Q: What is the target, and where does the binder sit?

A: It is CysA, the ATP-binding protein of a bacterial sulfate/thiosulfate importer. The site spans helices and loops, mixing aromatic and aliphatic side chains with histidines and arginines. All structures and binding effects here are computed, not measured.

Q: The target sequence is: MMLSLDFAKRLGQVDIVAKFDVDAKAAALYGPSGAGKSSLINMIAGLIKPDRGHIAIRGETVFDSEARINVPAHQRNVGYVFQDGRLFPHMTVRSNLHYGRRMHRLPQDQAAEDRVVALLNLGNLLTRRPGNLSGGERQRVAIGRALLMQPRILLLDEPLASLDSARKAEVLPYFERLRDESGVPLLYVSHSADEIRRMAAVVVRVADGKAFGVEDAAGLIA

The starting design, an 87-residue minibinder, is: SNPALPNLMYKIMFALMQNADKSLEEIVKELKKLAKEAKEEHKGKMITQELYDKIIKILDDALAKAKNYDELVALVSTRMMDQVIEN

Co-folded model of the target and the binder:
């Protein structure tokens, strides 16, 4: 089981409610801007605490209000990729990749670095700083940074929204390789039905903070 | 072990990345809120008043010195990582 969700949270004037189970290598959240998609994934990541309910990631309960379980965000082992491919601007690509291991006082893992570098074609970028990267290159590095911690799940928050068409076409094949070769399940969050049909097996529609039911992504119509 | 400081660092880095389009003052206000919540979550036992005061000083000094978002990120991330490593 990739994700099991049954939770609720009042955020301002909006009730965020999710109730669904997915078991896929790639699943998606689909809906318009403002529908509550980012709040949903922030609760999965432990950045926002639900008012009540249950969250399990890869079979492990990370939140349960009745059992009084609330695993801290940094211990949920969730990779998070921001929509703008945001990196630490003062660090090289290589330093960005290893940031999480340094923060957890873990030794460098050269084999893991080599796999991530090969998967995302980062070899020629390692000594560069983010300011010298295209938007697509930054996004590939951001994915690599998340992967180097060997996460249980990767959350991709509108990962192509800030890229022009040429950069999207350049980056999309790397997301497909990520899905097919990384061994890490993906939750792809987007308002683009085309991206979701290409990336995911199943989709959950999000409207007005509500996320129920699981559909085949192949039939998703904009 | 004591996960409170690494967890706070994790949340601070997320907040920096999620709020890049806000003013530096608004960003630092959010970071201070995270630090206060982290201290209160464990009643001052994990994030002591002394450590909290150091974190607030890091954030205030970064805000006073940074000319733009990139400089704020660099100052906060470097100085907070030093605290995580030292503690």
């Amino acid at each position: 089981m990739m994700l099991s969700l049954d939770f609720a949270k009042r955020l301002g004037q909006v009730d965020i409610v999710a109730k669904f189970d997915v078991d896929a290598k790639a699943a998606a959240l689909y809906g318009p801007s403002g529908a509550g998609k980012s709040s949903l994934i922030n609760m999965i990541a432990g950045l926002i605490k639900p008012d009540r309910g249950h969250i399990a990631i890869r079979g492990e309960t990370v939140f349960d209000s009745e059992a009084r379980i609330n695993v801290p965000a940094h211990q949920r082992n969730v990779g998070y990729v921001f929509q703008d491919g945001r990196l630490f601007p003062h660090m090289t690509v290589r330093s960005n990749l290893h940031y999480g291991r340094r923060m957890h006082r873990l030794p460098q893992d050269q084999a893991a670095e080599d796999r991530v570098v090969a998967l995302l074609n980062l070899g020629n970028l390692l000594t560069r700083r983010p300011g010298n990267l295209s938007g697509g290159e930054r996004q590939r590095v951001a994915i690599g940074r998340a992967l180097l911690m060997q996460p249980r799940i990767l959350l991709l928050d509108e990962p192509l929204a800030s890229l022009d068409s040429a950069r999207k076409a350049e980056v999309l094949p790397y997301f497909e390789r990520l899905r097919d070769e990384s061994g890490v399940p993906l939750l792809y969050v987007s308002h683009s039905a085309d991206e979701i049909r290409r990336m995911a097996a199943v989709v959950v529609r999000v409207a007005d903070g509500k996320a129920f039911g699981v559909e085949d992504a192949a039939g998703l119509i904009a | 072990s004591n996960p409170a400081l690494p967890n706070l660092m994790y949340k601070i880095m997320f907040a920096l990345m999620q709020n890049a389009d806000k003013s530096l003052e608004e960003i630092v206000k959010e970071l201070k809120k995270l630090a206060k919540e982290a201290k209160e979550e464990h009643k001052g036992k994990m994030i002591t008043q002394e450590l909290y005061d150091k974190i607030i000083k890091i954030l205030d000094d970064a805000l006073a010195k940074a000319k733009n978002y990139d400089e704020l990120v660099a100052l906060v991330s470097t100085r907070m990582m030093d605290q995580v490593i030292e503690n």

How do they meet?

A: Binder helix 1 lies across target residues including Leu47, His74, Phe82 and Phe88. Helix 4 runs from the target's Pro89 and His90 to its Met103 and Arg105. Each variant is made from the running best, initially this design, and compared with it.

Q: What happens with valine in place of Met81?

A: Met81, in helix 4, rests against target Tyr99, Arg102 and Met103. The substitution is predicted to be tolerated, but brings no gain and is not kept. Valine reaches only Met103, and some neighbouring contacts disappear, so methionine's reach seems dispensable.

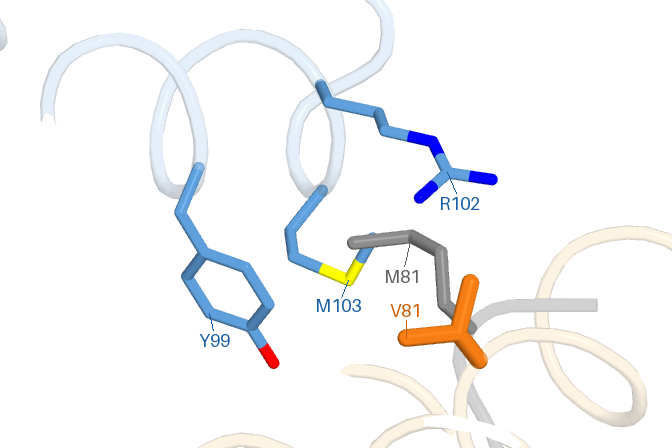
Valine (orange) in place of Met81 (gray), with target Tyr99, Arg102 and Met103 in blue. The close-ups each come from a single predicted structure, whose polar contacts are dashed; the description keeps to bonds found in a majority of the models.

Q: And methionine in place of Phe14, with leucine in place of Ile85?

A: Phe14, in helix 1, touches target Leu47, Tyr80 and Phe82, while the backbone of Ile85, in helix 4, hydrogen-bonds to target Arg105. Predicted binding is stronger, and this becomes the running best. Both new residues keep the same partners, so the contacts don't explain the gain. Flexible methionine may settle more comfortably, but neither substitution can take the credit alone.

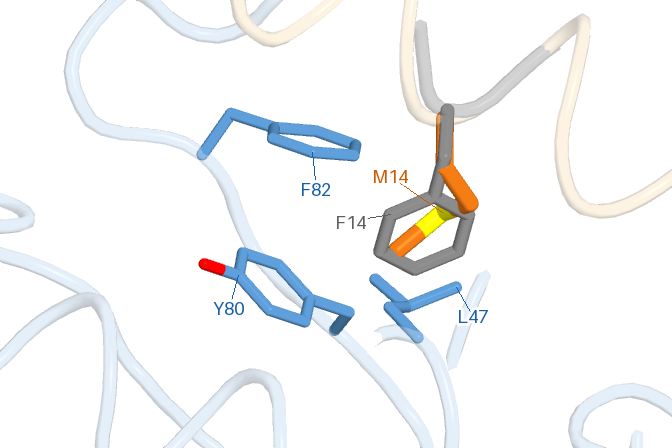
Methionine in place of Phe14, beside target Leu47, Tyr80 and Phe82.

Q: What about phenylalanine in place of Met17?

A: In the running best, this helix 1 methionine lies against target Phe82, Arg86 and Phe88. The substitution is predicted to be advantageous and is carried forward. Phenylalanine holds those contacts and also reaches target Leu87. Its flat, nonpolar ring probably fills the space among these loop residues more completely.

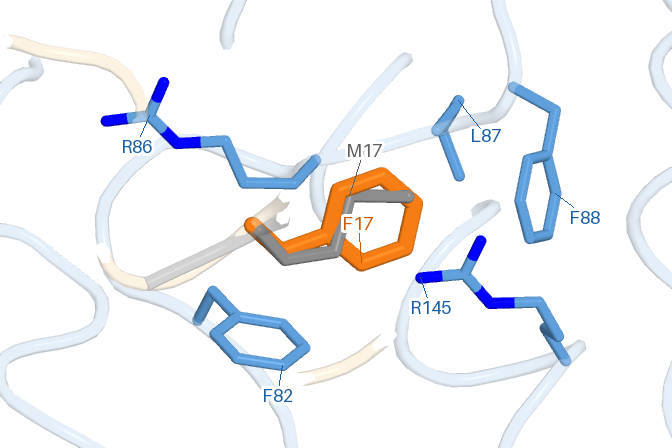
Phenylalanine in place of Met17, among target Phe82, Arg86, Leu87, Phe88 and Arg145.

Q: How about leucine in place of Val73 and asparagine in place of Ala74?

A: These helix 4 residues touch target Pro89 and His90, respectively. Predicted binding is weaker, so the pair is dropped. Leucine adds contact with target Phe88, and asparagine hydrogen-bonds to His90, but binder Ser77 loses its own bond to that histidine. The larger side chains may disturb how the helix sits on the loop, though either could be responsible.

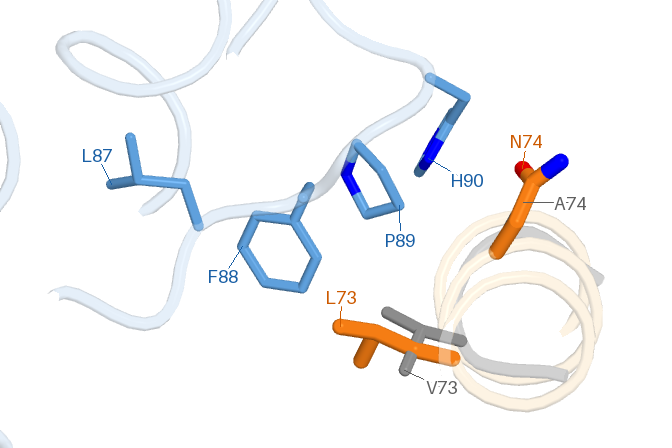
Leucine in place of Val73 and asparagine in place of Ala74, near target Phe88, Pro89 and His90.

Q: What follows from methionine in place of Phe17, with glutamine in place of Asn87?

A: Phe17 contacts target Phe82, Arg86, Leu87 and Phe88, whereas the binder's terminal Asn87 only grazes target Arg105. This combination is predicted to be damaging and is set aside. Methionine gains a backbone hydrogen bond to Arg86 but loses Leu87, and glutamine stays peripheral. Removing the ring is the likelier cause, since it reverses the earlier gain.

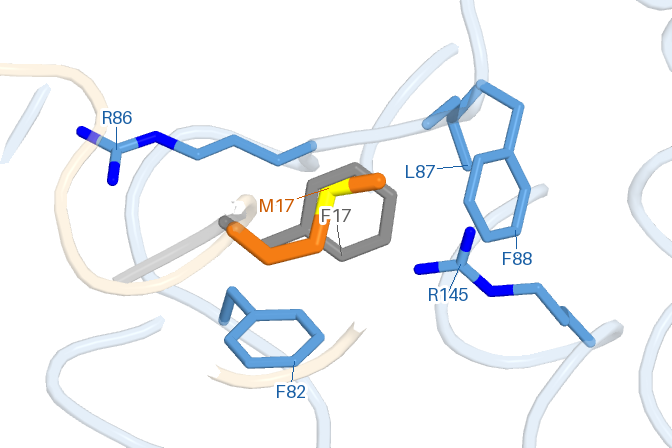
Methionine in place of Phe17, with target Phe82, Arg86, Leu87 and Phe88.

Q: And leucine in place of Pro3, plus aspartate in place of Glu86?

A: Pro3, early in helix 1, brushes target His74, and Glu86, ending helix 4, brushes target Arg105. Predicted binding is essentially unchanged, and the running best stands. Leucine skims target His74 and Gln75, and aspartate remains at the fringe of Arg105. Both positions are probably too marginal for these changes to matter.

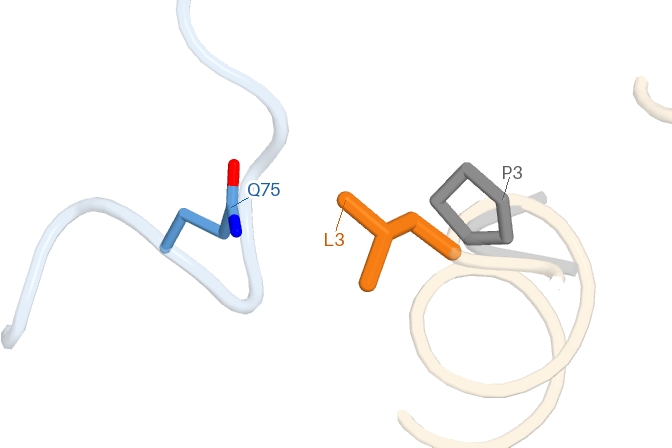
Leucine in place of Pro3, near target Gln75.

Q: What of tyrosine in place of Phe17 and glutamine in place of Met81?

A: Phe17 sits among target Phe82, Arg86, Leu87 and Phe88, and Met81 against target Tyr99, Arg102 and Met103. The variant has weaker predicted binding and is not kept. Tyrosine hydrogen-bonds to target Arg145 but leaves Leu87 and Phe88. Glutamine loses Arg102, and helix 1 loses contact with target Pro72 and Met103. The hydroxyl may pull the ring out of position, although glutamine could also contribute.

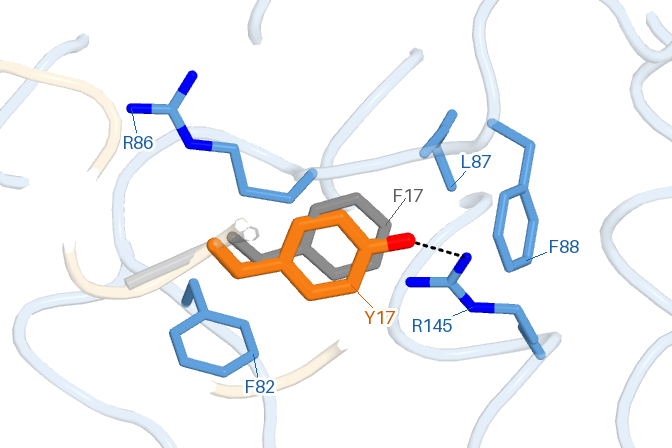
Tyrosine in place of Phe17, among target Phe82, Arg86, Leu87, Phe88 and Arg145.

Q: Suppose there is proline in place of Phe17 and aspartate in place of Glu86?

A: The Phe17 ring spans target Phe82 and the Arg86 to Phe88 stretch, while Glu86 hardly meets target Arg105. Together the substitutions are predicted to be damaging, and neither is retained. Proline touches only Phe82 and Arg86, and aspartate stays marginal. Proline probably leaves space unfilled and, lacking an amide hydrogen, may also strain the helix.

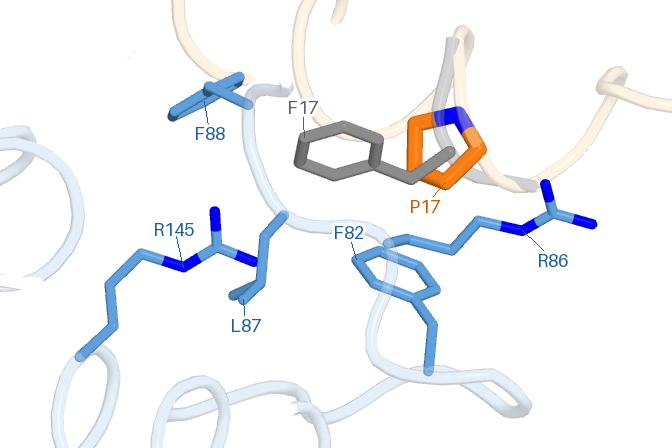
Proline in place of Phe17, beside target Phe82, Arg86, Leu87 and Phe88.

Q: How does histidine in place of Met14 fare, with isoleucine in place of Leu85?

A: Met14 lies on target Leu47, Tyr80 and Phe82, and Leu85 bonds through its backbone to target Arg105. The pair is predicted to be tolerated, without displacing the running best. Both keep those contacts, and histidine adds a hydrogen bond to target Asn42, while binder Met13 loses target Tyr99. The new bond may merely repay the cost of taking a polar ring out of water.

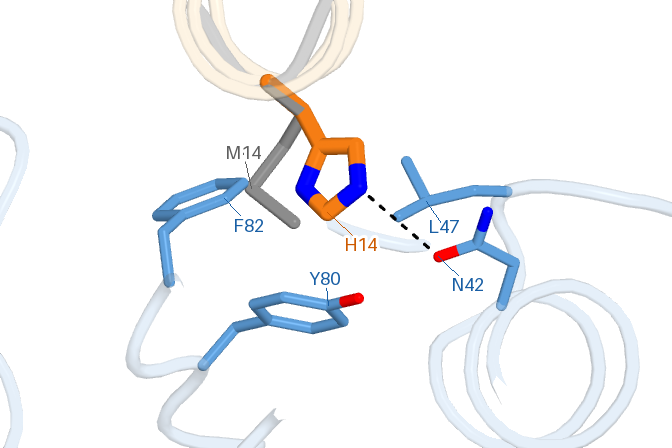
Histidine in place of Met14, with target Asn42, Leu47, Tyr80 and Phe82.

Q: And methionine in place of Phe17, together with proline in place of Ala20?

A: Ala20, in the loop after helix 1, touches target Arg86, which Phe17 contacts along with target Phe82, Leu87 and Phe88. Predicted binding is weaker, so both are left behind. Proline still touches Arg86, and methionine again forms a backbone bond there while losing Leu87. That repeated pattern suggests the missing ring is the problem.

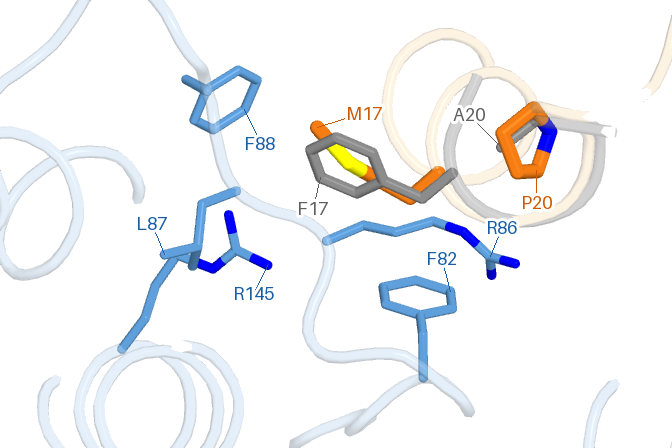
Methionine in place of Phe17 and proline in place of Ala20, near target Phe82, Arg86, Leu87 and Phe88.

Q: What about isoleucine in place of Phe17 and leucine in place of Ala20?

A: Both old residues meet target Arg86, with Phe17 extending to target Phe82, Leu87 and Phe88. Here predicted binding is far weaker, and the variant is dropped. Isoleucine keeps only Phe82 and Arg86, and leucine stays on Arg86. Binder Met14 also loses target Tyr80, and binder Ser77 loses Phe88. A short, branched residue with a bulkier neighbour may shift the wider interface, but their effects cannot be separated.

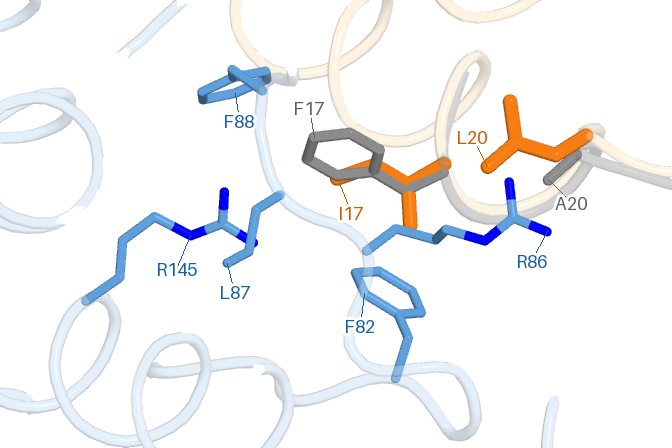
Isoleucine in place of Phe17 and leucine in place of Ala20, with target Phe82, Arg86, Leu87 and Phe88.

Q: What does valine in place of Tyr10 do?

A: Tyr10, in helix 1, contacts target Leu47, Ala73, His74 and Met103. Valine is predicted to be tolerated, though tyrosine stays in the running best. Only the His74 and Met103 contacts survive. Binder Asn7 also loses its hydrogen bonds to His74, and binder Met13 loses target Tyr99, while binder Pro6 settles against His74. The contacts don't readily explain why these losses cost so little.

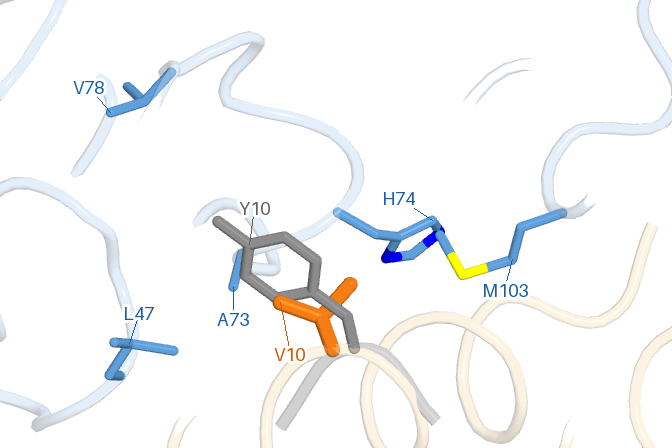
Valine in place of Tyr10, among target Leu47, Ala73, His74, Val78 and Met103.

Q: And isoleucine in place of Pro6, with asparagine in place of Met9?

A: Both are in helix 1, where Pro6 only skims target His74 and Met103, and Met9 rests on Met103. Predicted binding is stronger, making this the running best. Isoleucine packs against both His74 and Met103, asparagine keeps Met103 and hydrogen-bonds to target Tyr99, and binder Phe17 now reaches target Arg145. Fuller packing, the new bond or both could account for the gain.

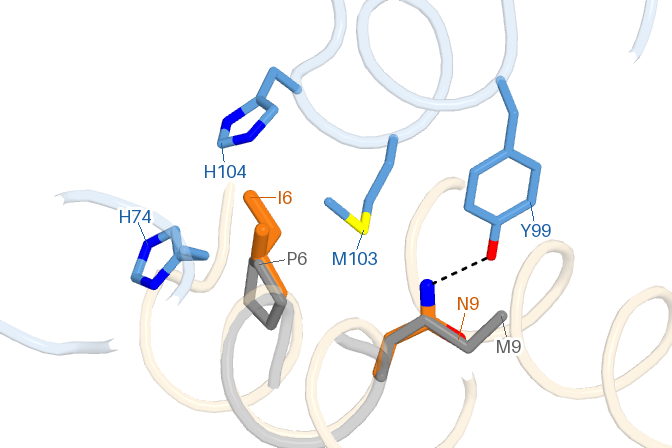
Isoleucine in place of Pro6 and asparagine in place of Met9, beside target His74, Tyr99 and Met103.

Q: How about leucine in place of Asp70 and phenylalanine in place of Leu85?

A: In helix 4, Asp70 touches target Pro89, and Leu85 has its backbone bond to target Arg105. Predicted binding stays about level, so neither is adopted. Leucine keeps Pro89, and phenylalanine exchanges the bond for packing against target Arg102, Met103 and Arg105. Binder Val84 gains Met103, but binder Ile6, Asn9 and Tyr10 lose it, so one helix may gain at the other's expense.

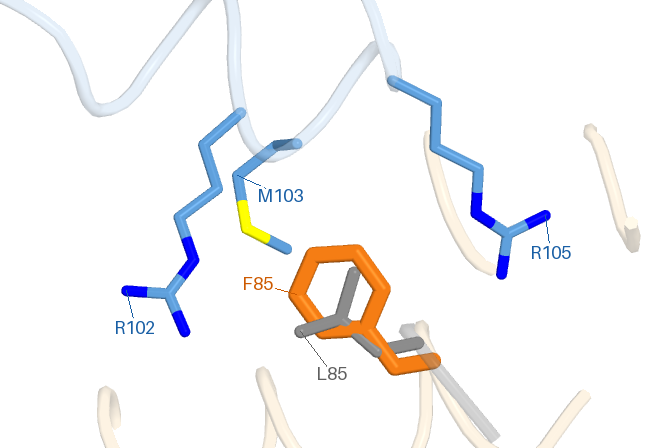
Phenylalanine in place of Leu85, with target Arg102, Met103 and Arg105.

Q: What happens with isoleucine in place of Leu85 and glutamine in place of Asn87?

A: Leu85 bonds to target Arg105, which Asn87 scarcely reaches. These substitutions are predicted to be tolerated, and the running best is unchanged. The contacts stay the same too, plausibly because a backbone hydrogen bond can form with either of these similar side chains.

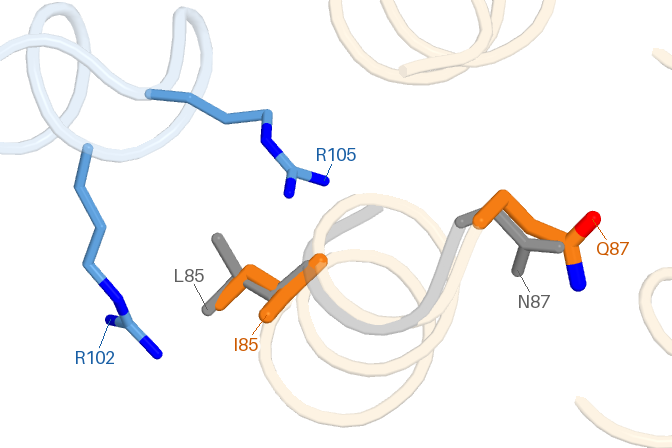
Isoleucine in place of Leu85 and glutamine in place of Asn87, near target Arg102 and Arg105.

Q: And proline in place of Ala20, plus tyrosine in place of Lys39?

A: Ala20 touches target Arg86, while Lys39, in helix 2, has no lasting contact with the target. The pair is predicted to be neutral and is not carried forward. Proline keeps Arg86, tyrosine remains unengaged, and binder Phe17 gains a backbone bond to Arg86. This supports the inference that proline was not the main liability when paired with methionine at position 17.

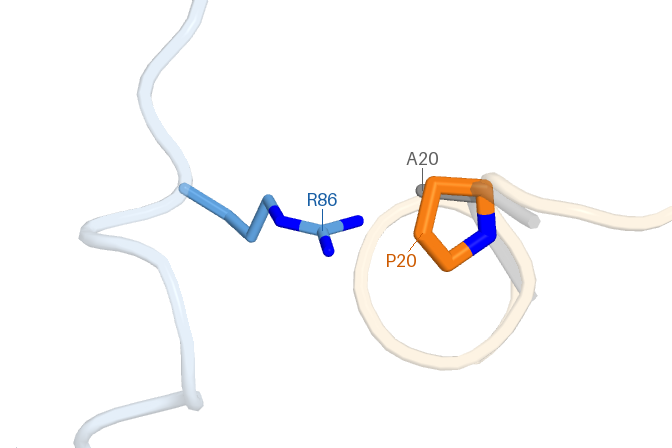
Proline in place of Ala20, beside target Arg86.

Q: What of tyrosine in place of Ser1 and glutamate in place of Ser77?

A: The terminal Ser1 grazes target Arg105. Ser77, in helix 4, touches target Phe88 and hydrogen-bonds to target His90. Predicted binding is much the same, so the serines stay. Tyrosine remains peripheral, while glutamate keeps serine's contacts and adds packing against target His90, Met91 and Tyr99. Losses elsewhere may offset that: binder Asn9 leaves target Met103, and binder Gln18 and Thr78 lose hydrogen bonds to target Tyr80 and His90, respectively.

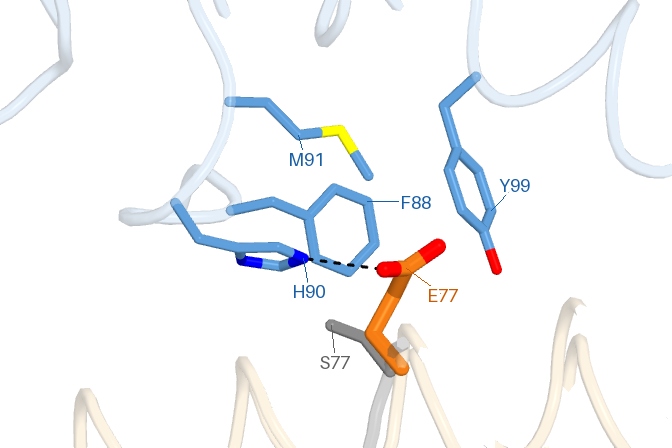
Glutamate in place of Ser77, among target Phe88, His90, Met91 and Tyr99.

Q: Which design comes out best overall?

A: The one with isoleucine in place of Pro6, asparagine in place of Met9, methionine in place of Phe14, phenylalanine in place of Met17 and leucine in place of Ile85. Its predicted binding is far stronger than the starting design's, and its interface is modelled with confidence.

Its sequence is: SNPALINLNYKIMMALFQNADKSLEEIVKELKKLAKEAKEEHKGKMITQELYDKIIKILDDALAKAKNYDELVALVSTRMMDQVLEN

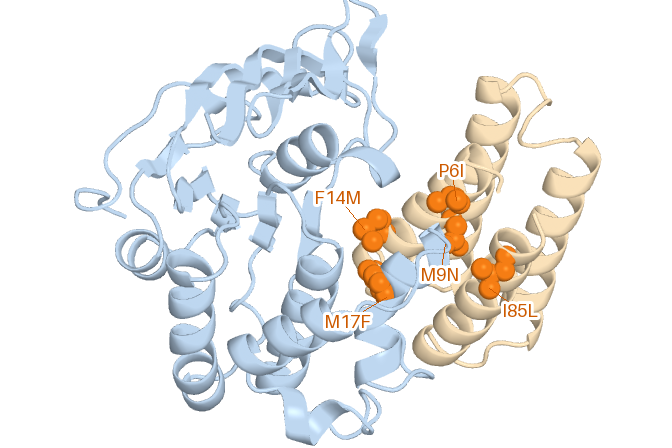
The final complex, with the target pale blue, the binder pale orange and side chains that differ from the start as orange spheres.

Q: So what does this target want from a binder?

A: Most clearly, the predictions favor phenylalanine at binder position 17, against target Phe82, Arg86, Leu87 and Phe88. Elsewhere in helix 1, they favor nonpolar Ile6 paired with hydrogen-bonding Asn9, facing target His74, Tyr99 and Met103. Methionine suits position 14, over target Leu47 and Phe82, although its benefit is not isolated and histidine appears acceptable.

On helix 4, they favor keeping compact Val73 and Ala74 against target Pro89 and His90, with binder Ser77 and Thr78 offering hydroxyls to that histidine. The backbone at binder positions 84 and 85 engages target Arg105. Binder positions 10 and 81 each accept valine, and the chain ends seem to matter little.

The predictions argue against enlarging positions 73 and 74 together, and especially against replacing Phe17: every variant that does so has weaker predicted binding, though each carries a second substitution. They also give little reward for new contacts that come at the cost of existing ones.